# Designing a minibinder for carbon monoxide dehydrogenase

The target is a bacterial carbon monoxide dehydrogenase.

Target sequence: MRIAISGKGGTGKTTLSAALAGCYAVNGRKVLAIDADPDGNLANAIGIPQTLAAQIVPVSSMKKLIEERTGTSKDVSGFFKLNPVVGDLLDKFGVLFNGIRFLSIGTVEKGAGGCMCPANILLRNLIQYLLLDKDEGVLIMDMDAGIEHLGRATVRCVNALVVVVEPGQRSVQTARSVERLARDIGIKDILVVCNKIRSPHEYSILTNSLQGLKILGYIPYNEELIEQDLLGKGIVDNPKLRIDIMKIKTALERQVSLTDEQGQTLSLPIQYP

Starting binder: LAPEIEDLLLELNDLAVTVNFYYEKGDRRKARWFLRQFEKVFRKNERLVAKSDDPEHHRWYRIFRRFLIEMTRKLSQ

Predicted structure:
């Protein structure tokens, strides 16, 4: 199962990503957690110790690796290596912690050298390889609101795109922007999780402003999670969060199952007739 | 025009990666299916790319043409 998670910075999309990853790992699933957010804090949210997390380098920052794998220093034929070798990068740079395999991918600035720059090609090829490789069990990808790593050919490999929103017009506007970007690349429906909900009335107001979007559920405002984050502690073991995440996980799995029954899976399109 | 062509080049790249993935796994049926999708996108947009003033667009289309020829040969064996 391949889940992409997006949203405005500060909404708690990383909280959802870490908590879902933790929930699946506790349930004995193989879990791959991918940090594809430039401001990413997924390693800390999972609970990877600060000293180890500080040593994790995004693949996007590995200049020599990018040059080696894309062949940019060997452009004798005027040819980039069209399909750089990426299948070993998870094993080389992934970190295993509490049953979660973690990889930091990062992002590339789209304006610099165009969309076909060596760094962007390597990252897209790595992400697509990871999405196509069915052996990893559950893949959770934490992305920014730009969803820059997804395209028309890669969205077929994603079971769901989940957007985290919080109360506020800016978060809702970001969710609408993600909806438009997703439709442009062929995602019919995004799924929404409402975070930092303080009351049923606040939830009702937020869901009314999200009319037309499918809402999986909500996560209550939790001061303990805020304190844990300030102290640099992992959040996956928080008991209140786990209860709320189990409800969201169940709703998410139901949506993925309905999509599969309609023939919209990560696998090849059905070619019958 | 240039942003449209760049989105097209990314789509062709992603399809090419998918073709190679299934070819390396030995799944020739899936590799052929994605190669047909690649060819459709490639041929549909040849005229648009030919009008581009950006030499990088033409360079990438030469790369993708070589890919199409080579993979067609490999998958016909």
């Amino acid at each position: 199962m391949r889940i992409a998670i997006s949203g405005k910075g500060g909404t708690g999309k990383t909280t959802l990503s870490a908590a879902l990853a933790g929930c699946y790992a506790v349930n004995g699933r193989k879990v791959l957690a991918i940090d594809a957010d430039p401001d990413g804090n997924l390693a800390n949210a999972i609970g990877i110790p600060q000293t180890l997390a500080a040593q994790i380098v995004p693949v996007s920052s590995m200049k020599k690796l990018i040059e080696e794998r894309t062949g940019t220093s060997k452009d004798v034929s005027g040819f980039f290596k069209l399909n750089p070798v990426v299948g070993d990068l998870l094993d080389k740079f992934g970190v295993l912690f509490n049953g979660i395999r973690f990889l930091s991918i990062g992002t590339v600035e789209k304006g610099a050298g165009g969309c076909m720059c060596p760094a962007n090609i390597l990252l897209r090829n790595l992400i697509q390889y990871l999405l196509l490789d069915k052996d990893e069990g559950v893949l959770i990808m934490d992305m920014d609101a730009g969803i820059e790593h997804l395209g028309r050919a890669t969205v077929r490999c994603v079971n769901a795109l989940v957007v985290v929103v919080e109360p506020g017009q800016r978060s809702v506007q970001t969710a609408r922007s993600v909806e438009r970007l997703a439709r442009d690349i062929g995602i019919k429906d995004i799924l929404v999780v409402c975070n930092k909900i303080r009351s049923p009335h606040e939830y009702s107001i937020l869901t009314n402003s999200l009319q037309g979007l499918k809402i999986l559920g909500y996560i209550p405002y939790n001061e303990e999670l805020i304190e844990q984050d300030l102290l640099g502690k992992g959040i996956v073991d928080n008991p209140k969060l786990r209860i709320d995440i189990m409800k969201i996980k169940t709703a998410l799995e139901r949506q993925v199952s309905l999509t599969d029954e309609q023939g919209q899976t990560l696998s090849l399109p059905i070619q019958y007739p | 025009l240039a942003p449209e062509i760049e989105d097209l080049l990314l789509e062709l790249n992603d399809l090419a990666v998918t073709v190679n993935f299934y070819y390396e796994k030995g799944d020739r049926r899936k590799a052929r299916w994605f190669l047909r999708q690649f060819e459709k996108v490639f041929r549909k947009n040849e005229r648009l790319v030919a009008k581009s003033d950006d030499p990088e667009h033409h360079r990438w289309y030469r790369i993708f043409r070589r890919f199409l020829i080579e993979m067609t040969r490999k998958l016909s064996q």

All structures here are modelled, so every effect on binding is a prediction, not a measurement.

## Helix 1 and the target's Cys115 loop

The first mutant combines Leu10Phe and Glu11Pro in helix 1, and is predicted to diminish binding sharply compared with the template (the best design so far, here the starting binder). Leu10 normally rests against the target's Cys115, Met116 and Arg124, and Glu11 against its Arg152. The mutant has no reliable placement on the target. Proline lacks the backbone NH a helix needs and is a likely culprit, though phenylalanine may contribute.

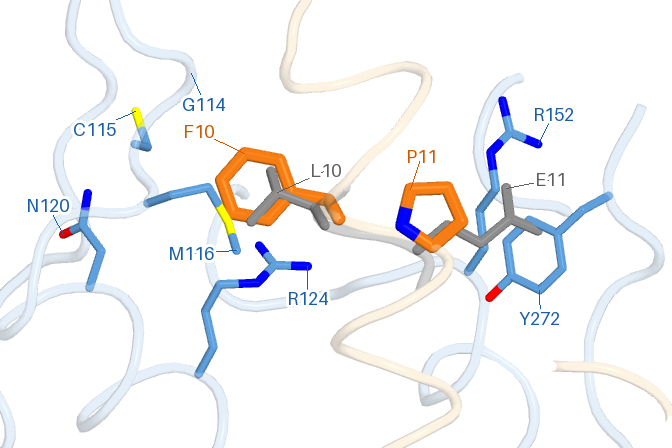
Leu10Phe and Glu11Pro near the target's Cys115, Met116, Arg124 and Arg152, with old side chains gray, new ones orange and target residues blue. Throughout, dashed lines are the polar contacts of just the one model drawn; the text follows the consensus of the predictions, so the two can differ.

With Leu9Ile, Leu10Trp and Ile63Tyr, the modelled interaction gets weaker. Ile9 only grazes the target's Met116, which Leu9 lay against, and Trp10 trades Cys115 for Asn120. In helix 3, Tyr63 keeps the target's Leu82 and adds Phe79. Meanwhile, the binder's Asp14 loses its backbone hydrogen bond to the target's Gln128, so the bulky tryptophan may be unsettling the helix's fit.

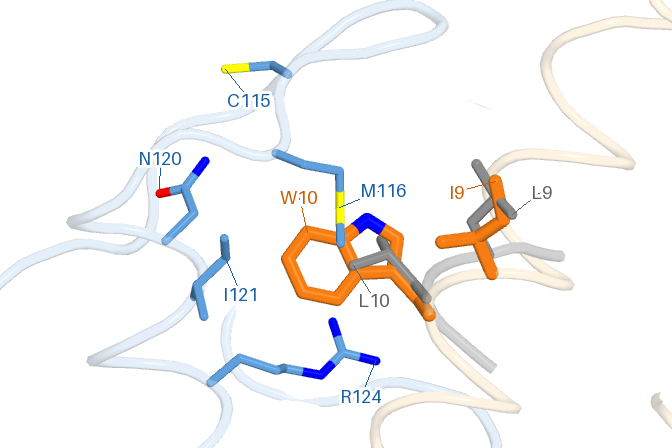
Leu10Trp and Leu9Ile with the target's Cys115, Met116, Asn120 and Arg124.

Leu10His on its own is less likely to bind, by the model. The complex is too uncertain to assign new contacts. Histidine is flat and polar, plausibly a poor substitute for leucine beside the target's Met116, and all three ring side chains tried here belong to poorer mutants.

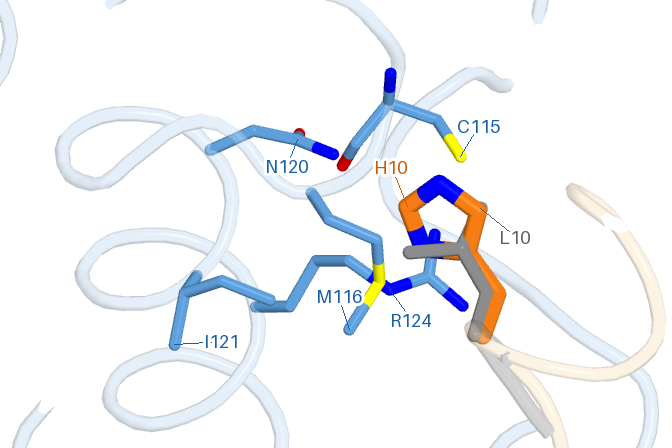
Leu10His, overlaid on the template's pose, near the target's Cys115, Met116 and Arg124.

Pairing Glu6Tyr with Asp14Gln is predicted to diminish binding. Glu6 touched the target's Cys115, while Tyr6 spreads across Gly114, Cys115 and Met116 and hydrogen-bonds to the Cys115 backbone. Neutral Gln14, however, keeps only the contact with the target's Ala153, giving up Thr154, the bond to Gln128 and a salt bridge with Arg124. That lost charge pair probably outweighs whatever tyrosine adds.

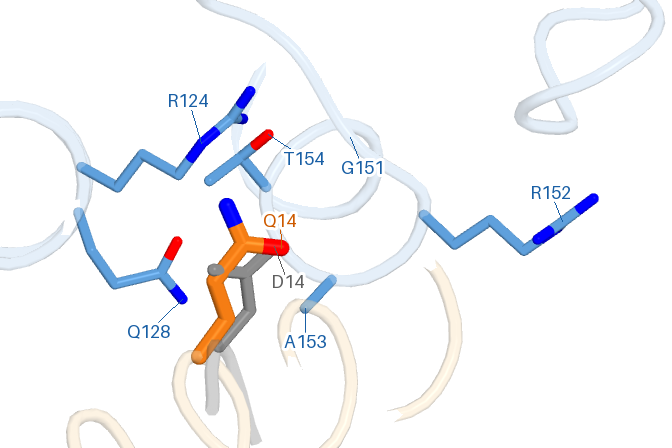
Asp14Gln with the target's Arg124, Gln128, Ala153 and Thr154.

## The rim of the interface

Phe67Tyr, in helix 3, leaves predicted binding about where it was. The ring still meets the target's Leu82 and now reaches Phe79 too. The extra hydroxyl seems tolerated, but the broader contact brings no clear benefit, and the template keeps phenylalanine.

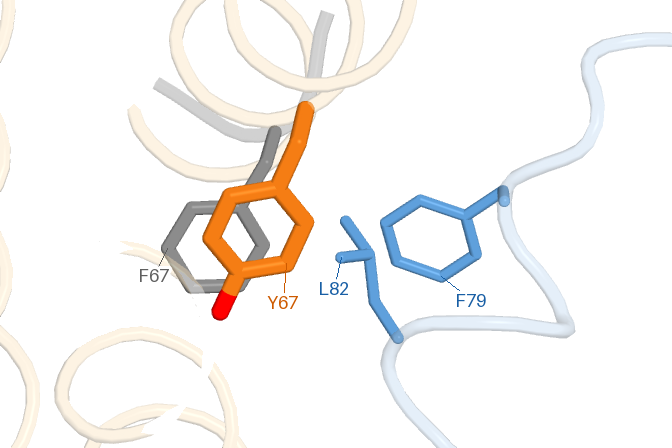
Phe67Tyr beside the target's Phe79 and Leu82.

The model finds Glu6Asn about as likely to bind as the template. The shorter, neutral side chain touches the target's Gly114 instead of Cys115. This suggests that the negative charge near the start of helix 1 is dispensable, and Glu6 stays.

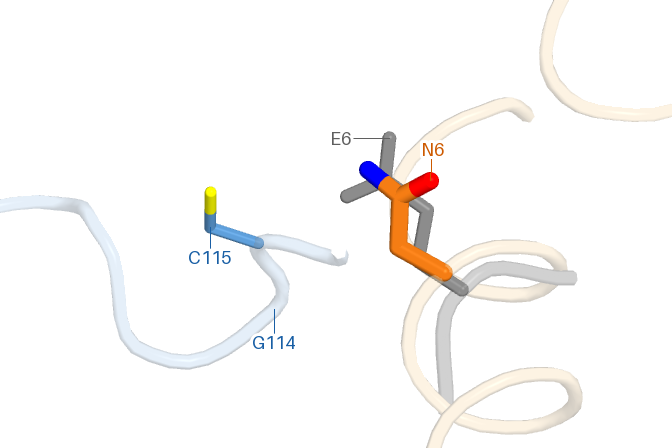
Glu6Asn beside the target's Gly114 and Cys115.

With Glu6Arg, the modelled interaction gets weaker. The binder adopts a different pose, in which Arg6 lies against the target's Leu266, away from the Cys115 loop. Removing the charge was tolerated, but a long, positive side chain may be at odds with the original arrangement.

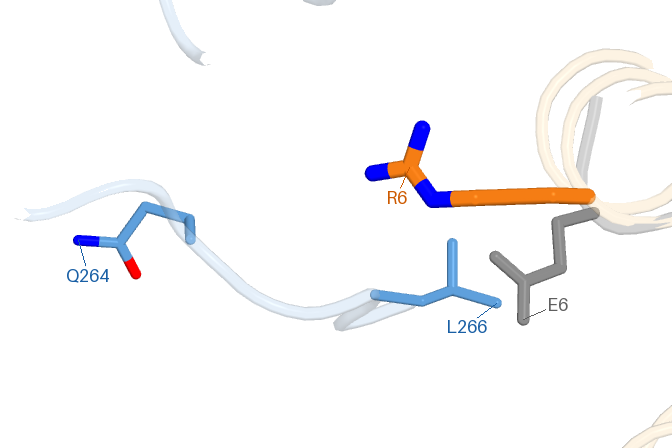
Glu6Arg near the target's Gln264 and Leu266, with the old binder overlaid on the new pose.

Lys30Arg and Phe64Ala together make little difference to predicted binding. In helix 2, Lys30 sat near a like charge, the target's Lys134. After a shift in pose, Arg30 touches the target's Leu268 and hydrogen-bonds to the Pro273 backbone. In helix 3, little Ala64 hardly reaches Leu82, which phenylalanine covered. A gain and a loss may cancel, and neither replacement is kept.

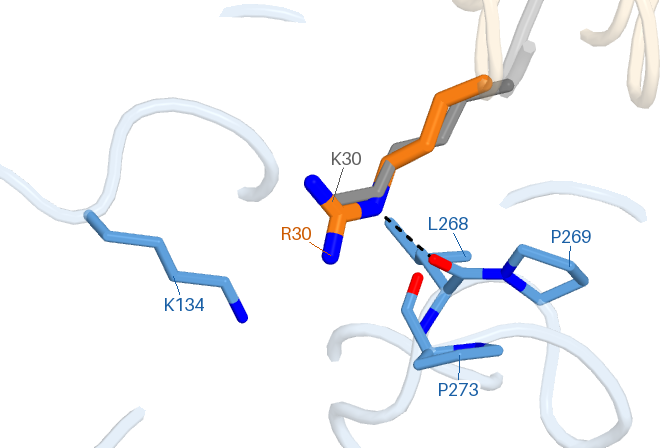
Lys30Arg with the target's Lys134, Leu268 and Pro273.

## The target's Met116 and Leu132 patches

The combination of Leu9Gln, Thr18Ile and Trp60Phe is predicted to boost binding, and becomes the template. Gln9 and, in helix 3, Phe60 both preserve their predecessors' contact with the target's Met116. Position 18 changes more: threonine hydrogen-bonded to the target's Gln128, whereas isoleucine nestles against nonpolar Leu132 and Ala153. Gln128 still has a hydrogen-bond partner in the binder's Asp14. Better hydrophobic packing is a plausible explanation, although this mutant cannot separate the three effects.

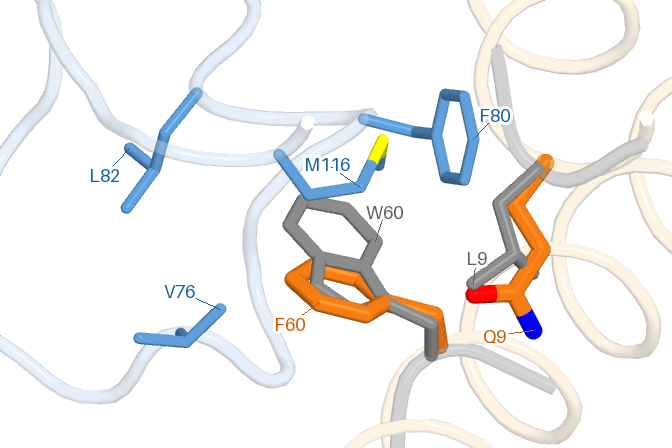
Trp60Phe and Leu9Gln with the target's Phe80, Leu82 and Met116.

A mutant carrying Glu6Asp and Ile18Asn is less likely to bind than this template, by the model. Asp6 touches the target's Cys115, where Glu6 no longer had a lasting partner. Asn18 only brushes the target's Gln128, Leu132 and Ala153. A polar amide probably cannot cover the nonpolar patch as isoleucine does.

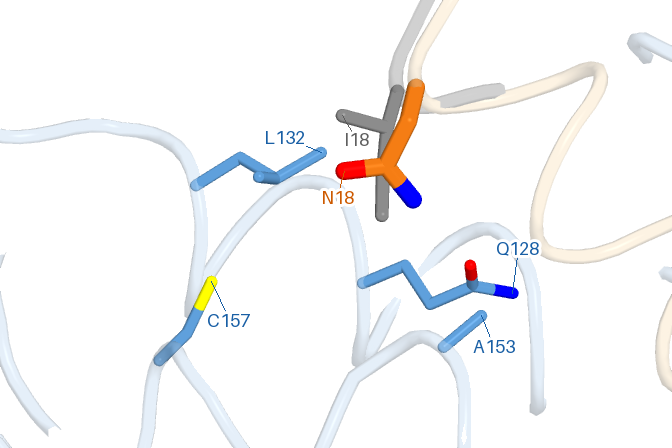
Ile18Asn with the target's Gln128, Leu132 and Ala153.

Ile18Thr with Lys51Gln weakens the modelled interaction. Threonine regains its hydrogen bond to the target's Gln128 and still touches Leu132, but loses Ala153. Position 51, in helix 2, makes no persistent contact as either residue, so the reversion is the likelier cause. Nonpolar coverage seems worth more at position 18 than a hydrogen bond, and Ile18 remains.

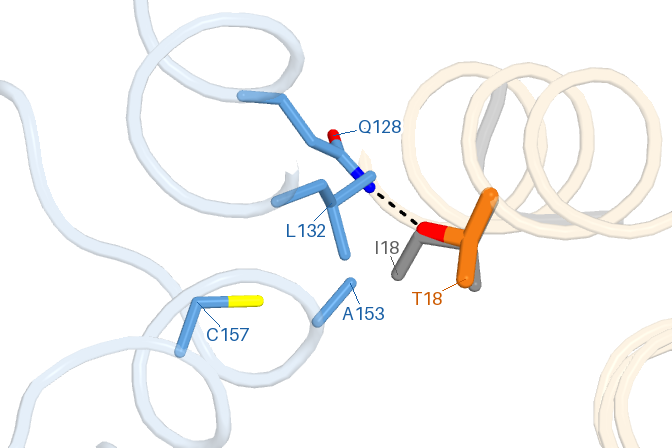
Ile18Thr with the target's Gln128, Leu132 and Ala153.

## The middle of helix 1 and neighboring helix 2

With Ala16Leu and Phe34Asn, the modelled interaction gets stronger, and both replacements enter the template. Ala16 had no regular partner, while the longer leucine reaches the target's Asn83. In helix 2, Phe34 leaned on the target's Arg156, and Asn34 instead hydrogen-bonds to Tyr272. The binder's Asn13 also gains a bond to the target's Leu82 backbone. Either replacement, or both, could be responsible.

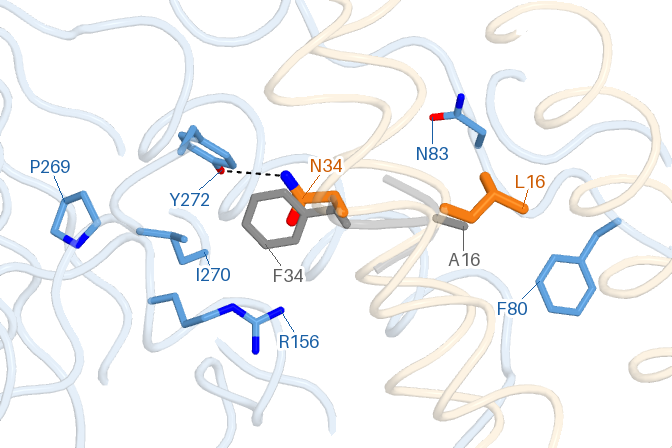
Phe34Asn and Ala16Leu with the target's Asn83, Arg156 and Tyr272.

Asp7Lys plus Asn20Val has no appreciable effect on predicted binding, and the template stands. Position 7 stays clear of the target with either charge, and valine at position 20 skims the target's Asn83 just as asparagine did. Such peripheral side chains probably have little to gain or lose.

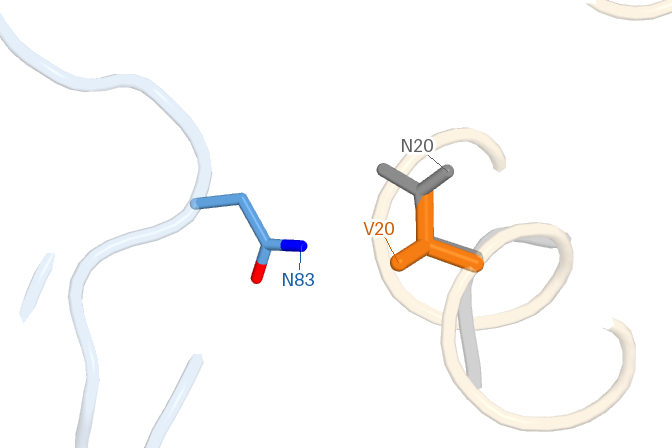
Asn20Val beside the target's Asn83.

Asp14Leu and Arg29Gly make a mutant far less likely to bind, by the model. Leu14 touches the target's Arg124 and Ala153, but can form neither aspartate's salt bridge with Arg124 nor its hydrogen bond to Gln128. In helix 2, Arg29 lay along the target's Tyr272 and Pro273 and bonded to the latter's backbone, while Gly29 offers only a backbone bond to Tyr272. The binder's Asn13 loses its hydrogen bonds too. The missing salt bridge is a strong suspect, though glycine may also loosen helix 2.

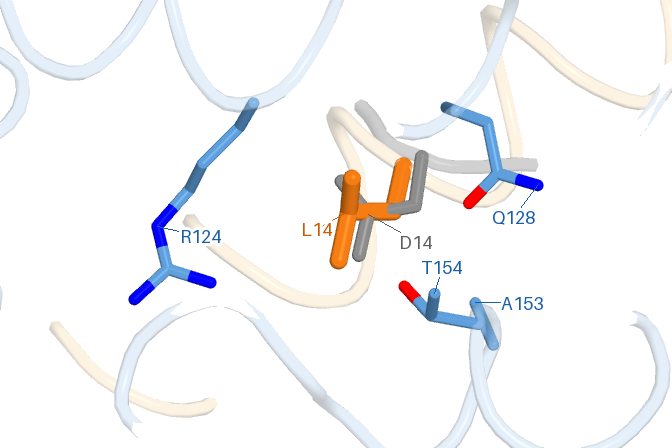
Asp14Leu with the target's Arg124, Gln128, Ala153 and Thr154.

Val17Phe is predicted to boost binding and joins the template. In the preceding template, valine touched only the target's Gln128, whereas the phenyl ring spans Val86, Asn125, Gln128 and Tyr129. As the sole replacement, it earns the credit, probably by filling space that valine left open. The predicted gain comes even though the binder's Asn13 loses hydrogen bonds to the target's Leu82 backbone and Asn125.

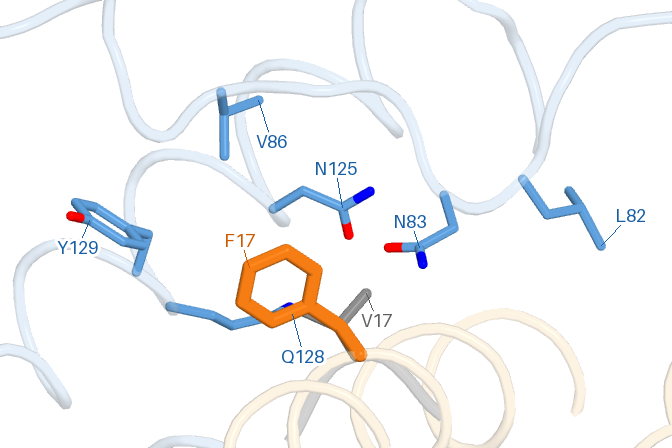
Val17Phe among the target's Val86, Asn125, Gln128 and Tyr129.

## Helix 1 along the target's Met116 and Arg124

Glu6Tyr, this time alone, leaves the modelled interaction essentially unchanged and is not kept. Glu6 merely grazed the target's Gly114, while tyrosine settles on Met116, and the binder's Asn13 recovers its hydrogen bonds. These contacts bring no evident advantage. The result also points to Asp14Gln as the liability in the earlier pairing, although the template has since changed.

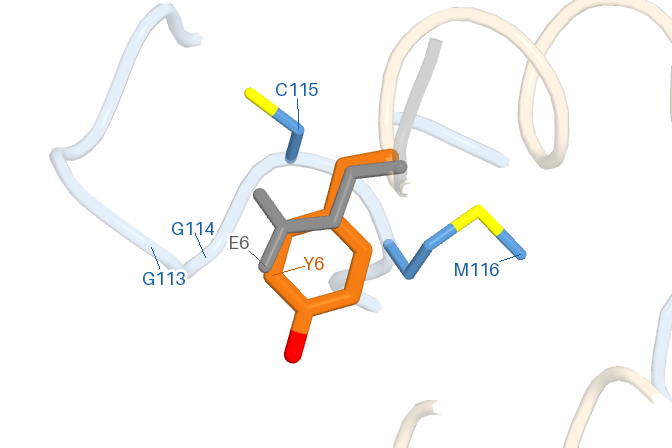
Glu6Tyr with the target's Gly114, Cys115 and Met116.

Together, Glu11Trp, Asp14Ala and Arg29Tyr are predicted to diminish binding. Trp11 still meets the target's Arg152, and Tyr29 scarcely touches Pro273, like Arg29 in this template. Ala14 loses the salt bridge to the target's Arg124 and the hydrogen bond to Gln128, and the binder's Leu10 slips off Arg124. Losing aspartate is again the likeliest cause, though it is never replaced in isolation.

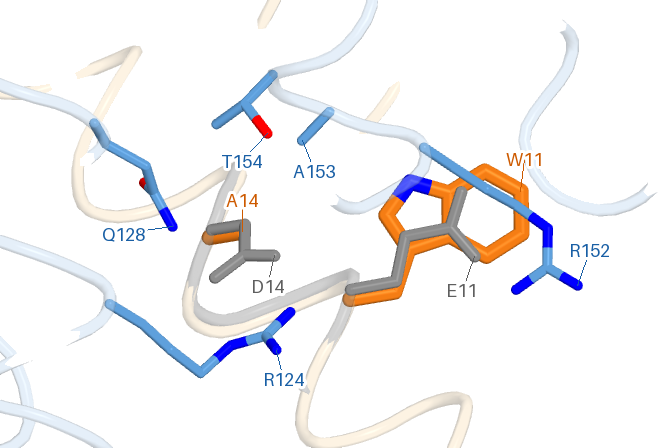
Asp14Ala and Glu11Trp with the target's Arg124, Gln128 and Arg152.

## The whole interface

The best design is the template established by Val17Phe, which also carries Leu9Gln, Ala16Leu, Thr18Ile, Phe34Asn and Trp60Phe. It is predicted to bind far better than the starting binder, and its interface is modelled with confidence.

Final binder: LAPEIEDLQLELNDLLFIVNFYYEKGDRRKARWNLRQFEKVFRKNERLVAKSDDPEHHRFYRIFRRFLIEMTRKLSQ

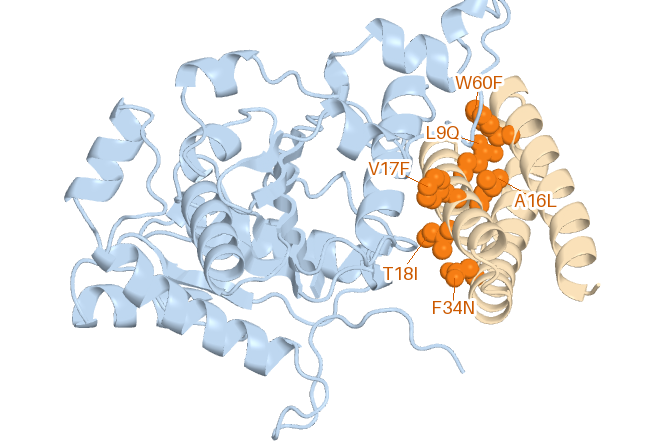
The final complex, with the target pale blue, the binder pale orange and side chains that differ from the start as orange spheres.

The predictions favor a helix 1 that combines a charged anchor with hydrophobic neighbors. The anchor is Asp14, paired with the target's Arg124 and Gln128. Position 17 favors a large aromatic side chain reaching the target's Val86 and Tyr129, position 18 a nonpolar one such as isoleucine against Leu132 and Ala153, and position 10 leucine beside Met116.

Around these, the binder's Phe21 and Tyr22 cover the target's Leu132, Leu16 meets Asn83, and Trp33 lies against Arg156, Ile270 and Tyr272. From helix 3, Phe60, Ile63 and Phe64 gather around the target's Leu82. These contacts suit nonpolar or aromatic side chains, though their individual worth is untested. Binder positions 7, 20 and 67 tolerate the replacements tried, and position 6 accepts asparagine or tyrosine.

The predictions argue against removing the charge at position 14, polar side chains at 18, rings at 10, arginine at 6 and probably proline within helix 1.